Client: The target is the deazaflavin-dependent nitroreductase from Nocardia.

Target sequence: MMLPIPVGAPRHTGRPDRARMADMAANPLPVLARYLARQRWVMRTAPLVVRLERLVRRLTRGRYGVLDLAGLPSLELTVAGRKTGRPRTTALLYVPYGADHLVVGSNWGSAKHPVWSANLRAADRAVVHRRGERYPVRVVELTGPERKEAWAAAVRFWPGYLMECELSGGREFRMFVLQRVRE

Starting binder: PTLEQVLDRVDFIDSIYDKYQHKIDTGDLGDPEDLAEIIKLEIEITENKIQLAKDVVQLTIDWLNQ

Computed backbone of the complex, before any changes:
């Protein structure tokens, strides 16, 4: 019997537990989440989903959100507000991008860019809270050919971005690579 | 519920939304028959969303207990 625990349990050893831990690899929730993300009607529920995400993260002390429980990569991003200087925190899906985190400003298909993306443009650093760990990241906005390549990767990972782009009136989503600061 | 059954309900909700949007776009809100149909569709959407939430909870419980 396996409790819901943080991803990261060793996969290469540890195996007195018979196939038990690895046998849960067929998590159905990421498939469901990706399917839901393609549905136009789901985007209409964004305020409720955002509230649920905040609740789950509060109950888990920032360790997990709804997306994490569904087996999808997510993080909390904290960045200074462009106008106020105050820290602003939001929960985001991210696309794994090598060792980095790629975040896409789709804003649930809204015609407007998300506020956090404007804050990131004004910042060269931010803080990521992921899997119970906080660490500083360097912020790199992608433009030109690099953005084009990253967009293809993002859509391959999360096809719902195409539908969100359509809903937004064809808005070119801002895209940022968040690079963990070492040392 | 199986994952496929849950996905089928997602598709069904989408189809009801299509009917709803069509009626909003083409109907006359001052016409009692059009208004009644819109309300019926809103109720059907709500009922199916509630059932979907139940299905997802059960799917999650089943996954955690295997």
């Amino acid at each position: 019997m396996m409790l819901p625990i943080p991803v990261g349990a060793p996969r290469h050893t540890g195996r007195p537990d018979r196939a038990r831990m690895a046998d849960m690899a067929a998590n159905p929730l990421p498939v469901l989440a990706r399917y839901l993300a393609r549905q136009r009607w789901v985007m209409r529920t964004a305020p409720l989903v955002v509230r649920l995400e905040r609740l789950v993260r509060r109950l888990t002390r920032g360790r997990y959100g709804v997306l994490d429980l569904a087996g999808l990569p997510s993080l909390e991003l904290t960045v200074a507000g462009r106008k106020t200087g105050r820290p602003r925190t939001t929960a985001l899906l991210y696309v794994p991008y090598g060792a980095d985190h790629l975040v896409v400003g789709s804003n649930w298909g809204s015609a407007k860019h998300p506020v956090w993306s404007a804050n990131l443009r004004a910042a060269d650093r931010a803080v990521v809270h992921r899997r119970g760990e906080r660490y500083p990241v360097r912020v790199v906005e992608l433009t030109g050919p690099e953005r084009k390549e990253a967009w293809a990767a993002a859509v391959r990972f999360w096809p719902g971005y195409l539908m969100e782009c359509e809903l937004s009136g064809g808005r070119e989503f801002r895209m940022f690579v968040l690079q963990r600061v070492r040392e | 519920p199986t994952l496929e059954q849950v996905l089928d309900r997602v598709d069904f909700i989408d189809s009801i939304y299509d009917k709803y949007q069509h009626k909003i776009d083409t109907g006359d809100l001052g016409d009692p028959e059009d208004l009644a149909e819109i309300i019926k569709l809103e109720i059907e959407i709500t009922e199916n969303k509630i059932q979907l939430a139940k299905d997802v909870v059960q799917l999650t419980i089943d996954w955690l207990n295997q």

Consultant: All structures here are computed, so every effect on binding is a prediction rather than a measurement.

Client: The first step is V10N, in the binder's first helix. What happens?

Consultant: The modelled interaction gets far weaker. Val10 sits against the target's Tyr35, Leu36 and Gln39, and with asparagine there the binder cannot be placed reliably. A polar amide probably suits this largely hydrophobic patch poorly, since it must shed water to enter. Valine stays.

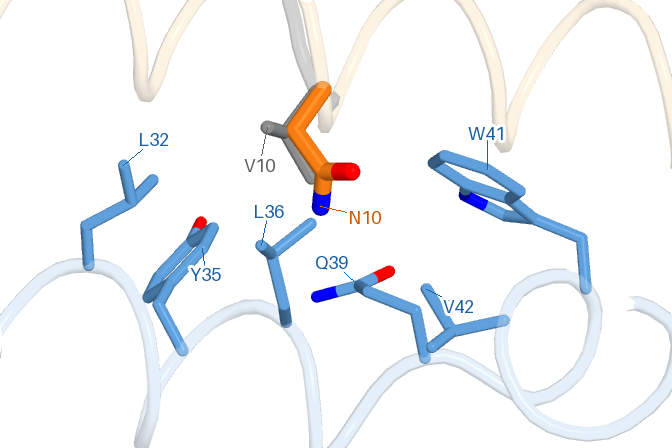
V10N overlaid on the earlier pose, with the old side chain gray, the new one orange, and target residues including Tyr35, Leu36 and Gln39 blue. Each close-up shows one of several predicted models, with close polar atoms joined by dashes; the discussion ignores those that don't recur across predictions.

Client: What about L7F+I13L, along the same helix?

Consultant: It underperforms badly in silico and is dropped. The binder's Leu7 touches target Leu32 and Tyr35, while its Ile13 touches target Trp41. The variant has no dependable binding position. A bulkier ring or shifted branching could spoil the fit, but the two effects cannot be separated.

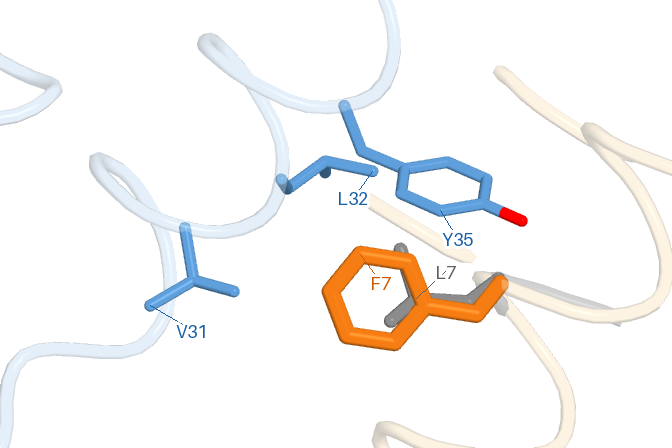
L7F overlaid on the earlier pose, beside target Val31, Leu32 and Tyr35.

Client: And V6K+L64S, one mutation in each helix?

Consultant: That is predicted to weaken binding greatly, so the starting design remains the running best. Val6 rests on target Leu32, whereas the binder's Leu64 has no regular partner on the target. Where the variant sits is uncertain. A charge at a hydrophobic contact is a plausible cause, though the serine may contribute.

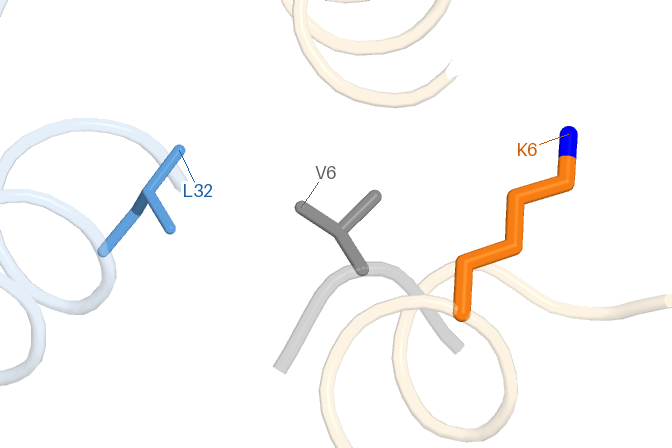
V6K overlaid on the earlier pose, beside target Leu32.

Client: How does D14S in the first helix fare?

Consultant: The modelled interface improves, and Ser14 carries forward. Aspartate only lies against target Trp41, but serine hydrogen-bonds to both Gln39 and Trp41. A small, neutral hydroxyl seems to fit these polar groups better than a carboxylate does.

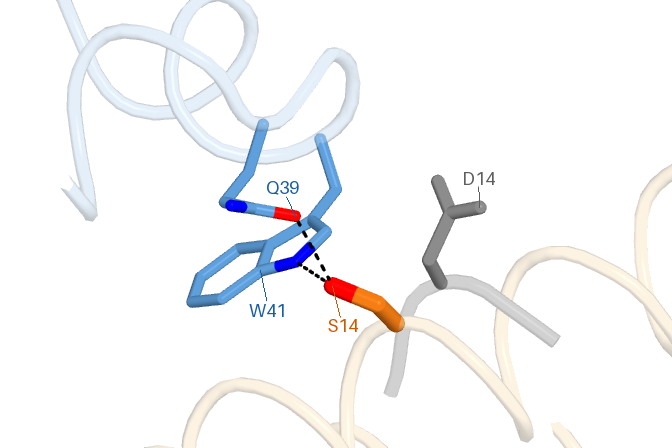
D14S with target Gln39 and Trp41.

Client: On that background, what does Y17K+T60V do?

Consultant: The modelled interface deteriorates sharply, and neither mutation is kept. Tyr17 in the first helix leans on target Trp41, and Thr60 in the second meets target Leu29. Afterwards, no trustworthy arrangement emerges. Losing aromatic packing may be the problem, but the lysine is not tested alone.

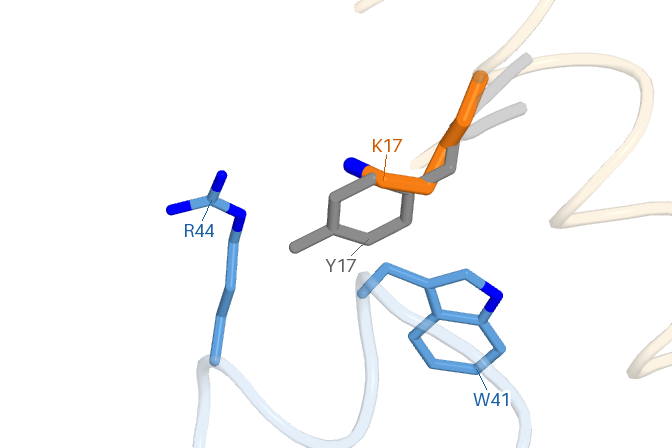
Y17K with target Trp41 and Arg44.

Client: What comes of L3K+L7N, near the binder's N-terminus?

Consultant: The modelled interaction gets much weaker, so both leucines stay. Leu3 covers target Pro28 and Val31, and Leu7 at this stage reaches target Arg18, Leu32 and Tyr35. The variant cannot be positioned with confidence, probably because charged and polar side chains replace hydrophobic cover over a mostly nonpolar surface.

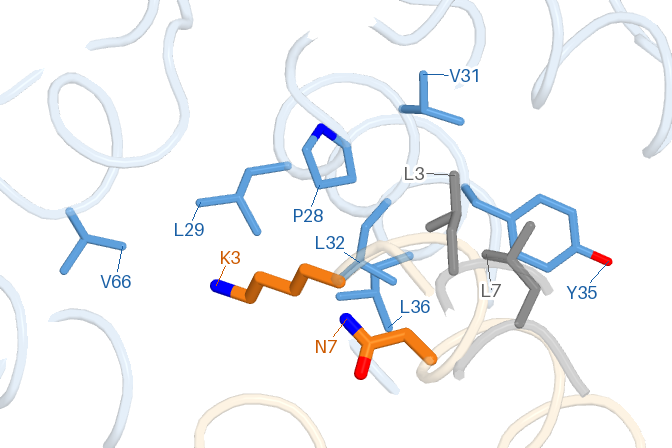
L3K+L7N overlaid on the earlier pose, near target Pro28, Val31, Leu32 and Tyr35.

Client: And L7M by itself?

Consultant: It outperforms the running best in silico and takes its place. Methionine keeps the contact with target Tyr35 and trades Arg18 and Leu32 for Pro16. Salt bridges from the binder's Asp8 and Asp11 to target Arg18 also disappear, so they look dispensable. A flexible hydrophobic chain may settle more easily against Tyr35, though the contacts alone do not explain the gain.

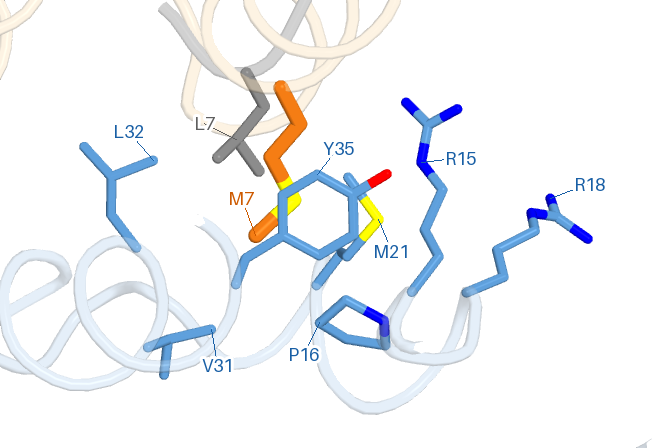
L7M with target residues including Pro16, Arg18, Leu32 and Tyr35.

Client: What is the effect of V6T+L59F?

Consultant: The pair is predicted to weaken binding and is set aside. Thr6 still meets target Leu32, as valine does. In the second helix, Phe59 keeps leucine's contact with target Pro28 and adds Leu29, so extra contact is no guarantee of improvement. The cost could come from a hydroxyl beside Leu32 or from the ring's bulk.

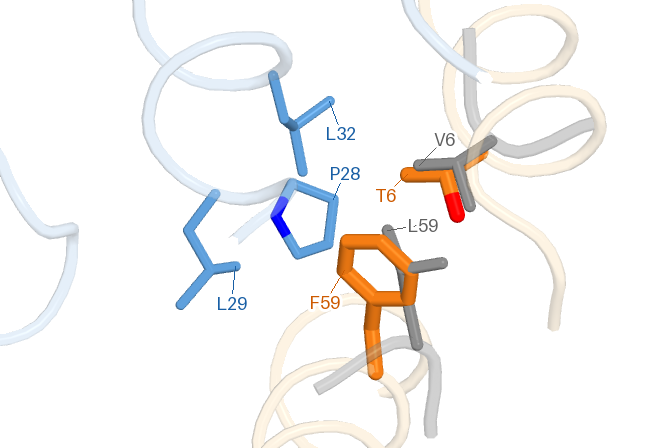
V6T+L59F with target Pro28, Leu29 and Leu32.

Client: How about K49P, within the second helix?

Consultant: It underperforms by a wide margin in silico, and lysine stays. Lys49 lies along target Trp41, while the proline variant finds no convincing placement. Proline lacks the backbone NH that a helix needs for hydrogen bonding, so it likely distorts the binder itself.

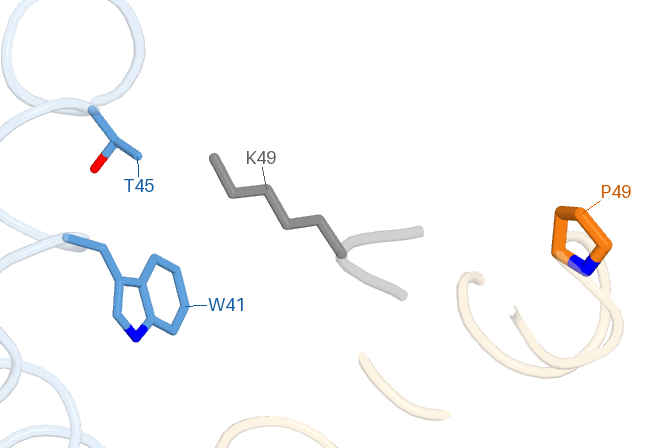
K49P overlaid on the earlier pose, beside target Trp41 and Thr45.

Client: And E44A, in that same helix?

Consultant: The modelled interaction is about the same. Neither glutamate nor alanine at this binder position makes lasting contact with the target, which fits the neutral result. The running best keeps Glu44.

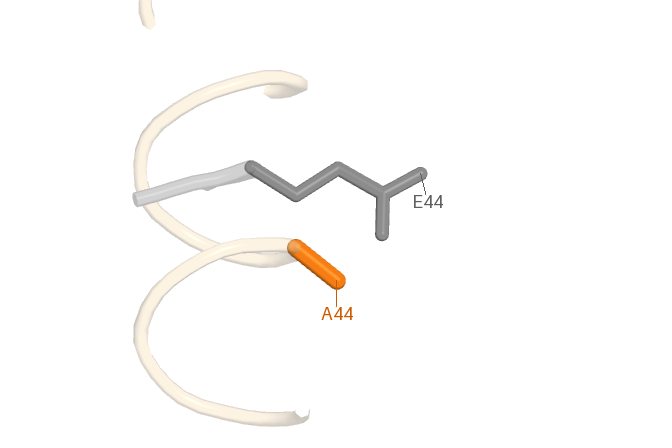
E44A, with no target residue near enough to draw.

Client: What does H22Y+K49I give?

Consultant: The modelled interaction gets stronger, and both mutations carry forward. Position 22, in the first helix, has no steady target partner before or after. Ile49 contacts target Trp41 just as lysine does, but offers the indole ring an uncharged, hydrophobic surface. That is an appealing explanation, although this step cannot assign credit to either mutation.

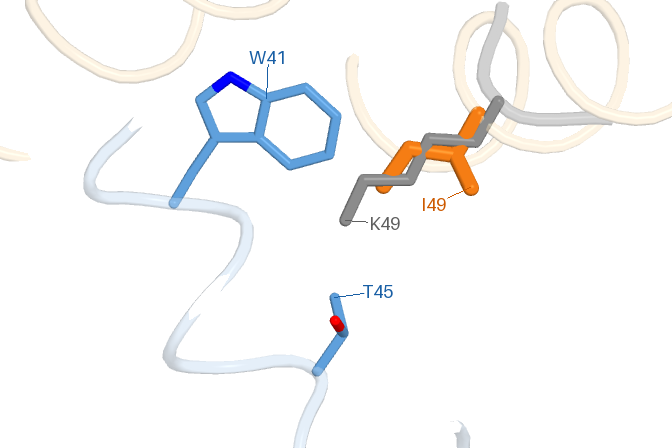
K49I with target Trp41 and Thr45.

Client: What happens with Q58E, in the second helix?

Consultant: Predicted binding is essentially unchanged, and glutamine stays. Neither residue engages the target consistently. Elsewhere, the binder's Asp18 gains a salt bridge to target Arg40, while its Trp63 stops packing against target Ala26, with no clear net effect.

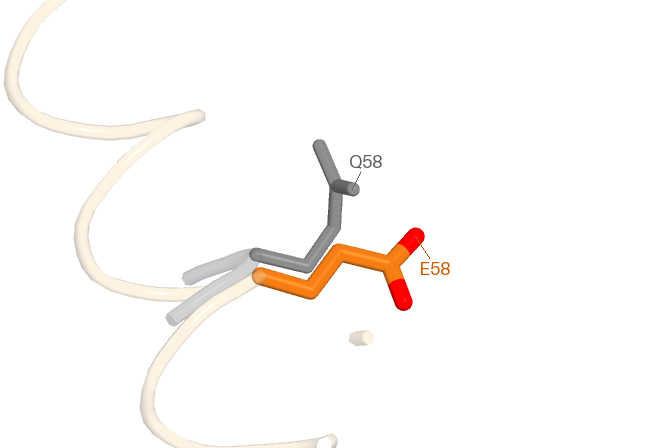
Q58E, with no target residue close enough to show.

Client: And P1M+V57I?

Consultant: This pair is predicted to strengthen binding and joins the running best. Position 1 is in the binder's N-terminal loop and position 57 in its second helix. Neither holds a contact with the target before or after, so the contacts do not explain the gain.

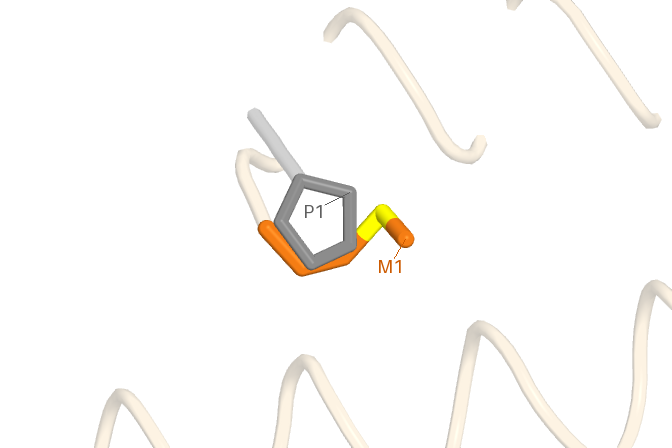
P1M, with no target residue within drawing range.

Client: How does D11S in the first helix compare?

Consultant: It performs about equally in silico and is not adopted. Serine keeps the hydrogen bond to target Tyr35 but loses aspartate's packing against it. The binder also loses the Glu42 salt bridge to target Arg44 and the Trp63 hydrogen bond to the backbone of target Ala26. None of those losses appears decisive.

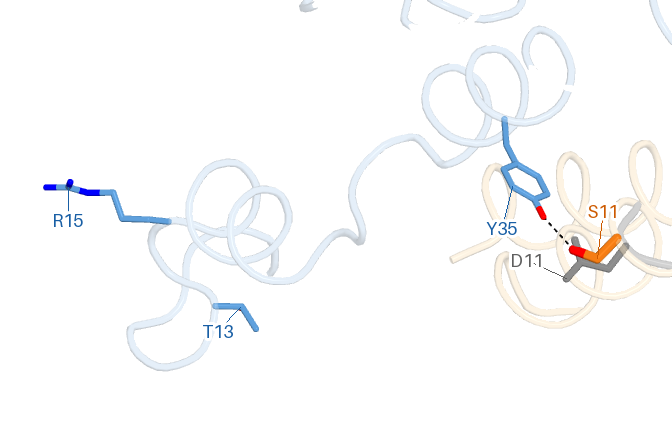
D11S with target Thr13, Arg15 and Tyr35.

Client: What about L59Y+T60L, toward the binder's C-terminus?

Consultant: The modelled interface deteriorates severely, and the pair is discarded. Tyr59 still meets target Pro28, and Leu60 rests on target Leu29, which threonine only grazes. The binder's Asp8 regains its salt bridge to target Arg18, but its Leu3 loses target Val31. The larger side chains may shift the binder out of its preferred seating.

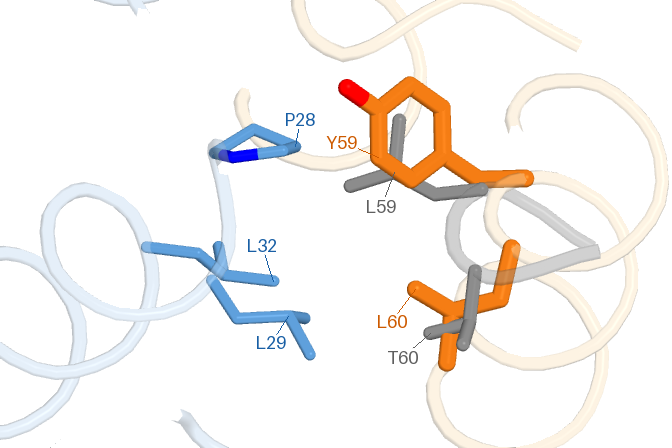
L59Y+T60L with target Pro28, Leu29 and Leu32.

Client: And E42Q, in the second helix?

Consultant: The modelled interaction holds roughly steady. Glutamate forms a salt bridge with target Arg44, whereas glutamine makes no persistent contact. The bridge apparently adds little, perhaps because water competes for both charges. Glu42 remains.

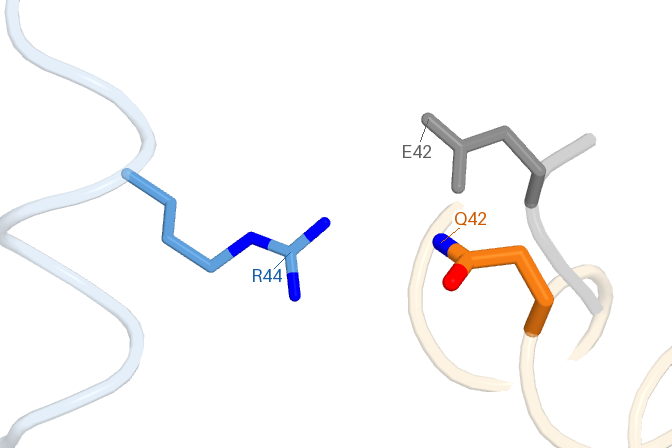
E42Q with target Arg44.

Client: What does S14L+L59V do?

Consultant: It is predicted to weaken binding drastically and is not kept. Ser14 hydrogen-bonds to target Gln39 and Trp41, and Leu59 touches target Pro28, but the variant's placement is unresolved. A leucine side chain cannot make those hydrogen bonds, and valine is shorter and less favorable in helices, so either mutation could be responsible.

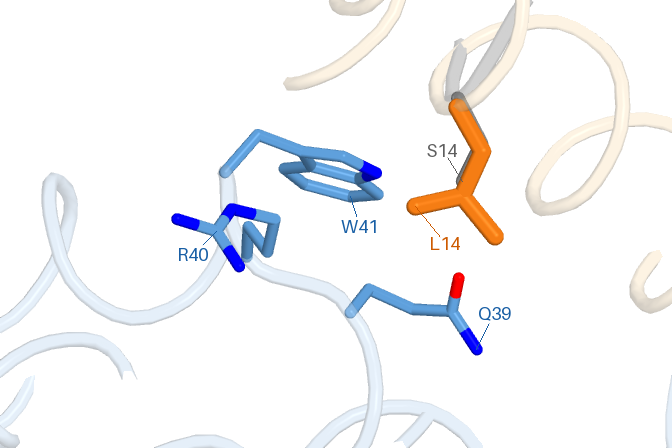
S14L overlaid on the earlier pose, beside target Gln39, Arg40 and Trp41.

Client: Which design is best overall?

Consultant: The one carrying P1M+L7M+D14S+H22Y+K49I+V57I. It far outperforms the starting binder in silico, and its interface is predicted with confidence.

Final sequence: MTLEQVMDRVDFISSIYDKYQYKIDTGDLGDPEDLAEIIKLEIEITENIIQLAKDVIQLTIDWLNQ

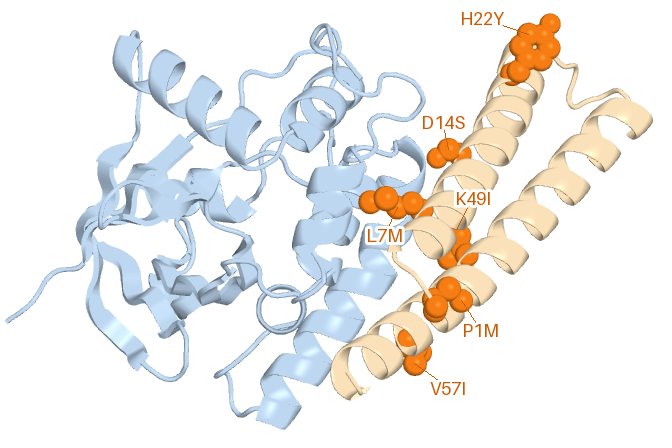
The whole final complex, with the target pale blue, the binder pale orange, and side chains that differ from the start as orange spheres.

Client: So what does this target want from a binder?

Consultant: The predictions favor a hydrophobic face spread across both binder helices. In the first, Leu3, Val6, Met7 and Val10 cover the target's Pro28, Val31, Leu32, Tyr35 and Leu36, with methionine preferred over leucine at position 7. In the second, Val56 meets target Leu32, Leu59 meets target Pro28, and Trp63 lies across target Ala26, Asn27 and Pro28. The target's Trp41 is a further hub, surrounded by the binder's aliphatic Ile13 and Ile49 and aromatic Tyr17.

Polar side chains are favored where they find hydrogen-bond partners: a small serine at binder position 14 for target Gln39 and Trp41, and aspartate or serine at 11 for target Tyr35. Salt bridges to the target's arginines seem to matter little.

The predictions argue against asparagine at binder position 10 and proline at 49. Less certainly, because the mutations come in pairs, they also disfavor polar or charged residues at 3, 6 and 7, phenylalanine at 7, lysine at 17, leucine at 14, and extra bulk at 59 and 60.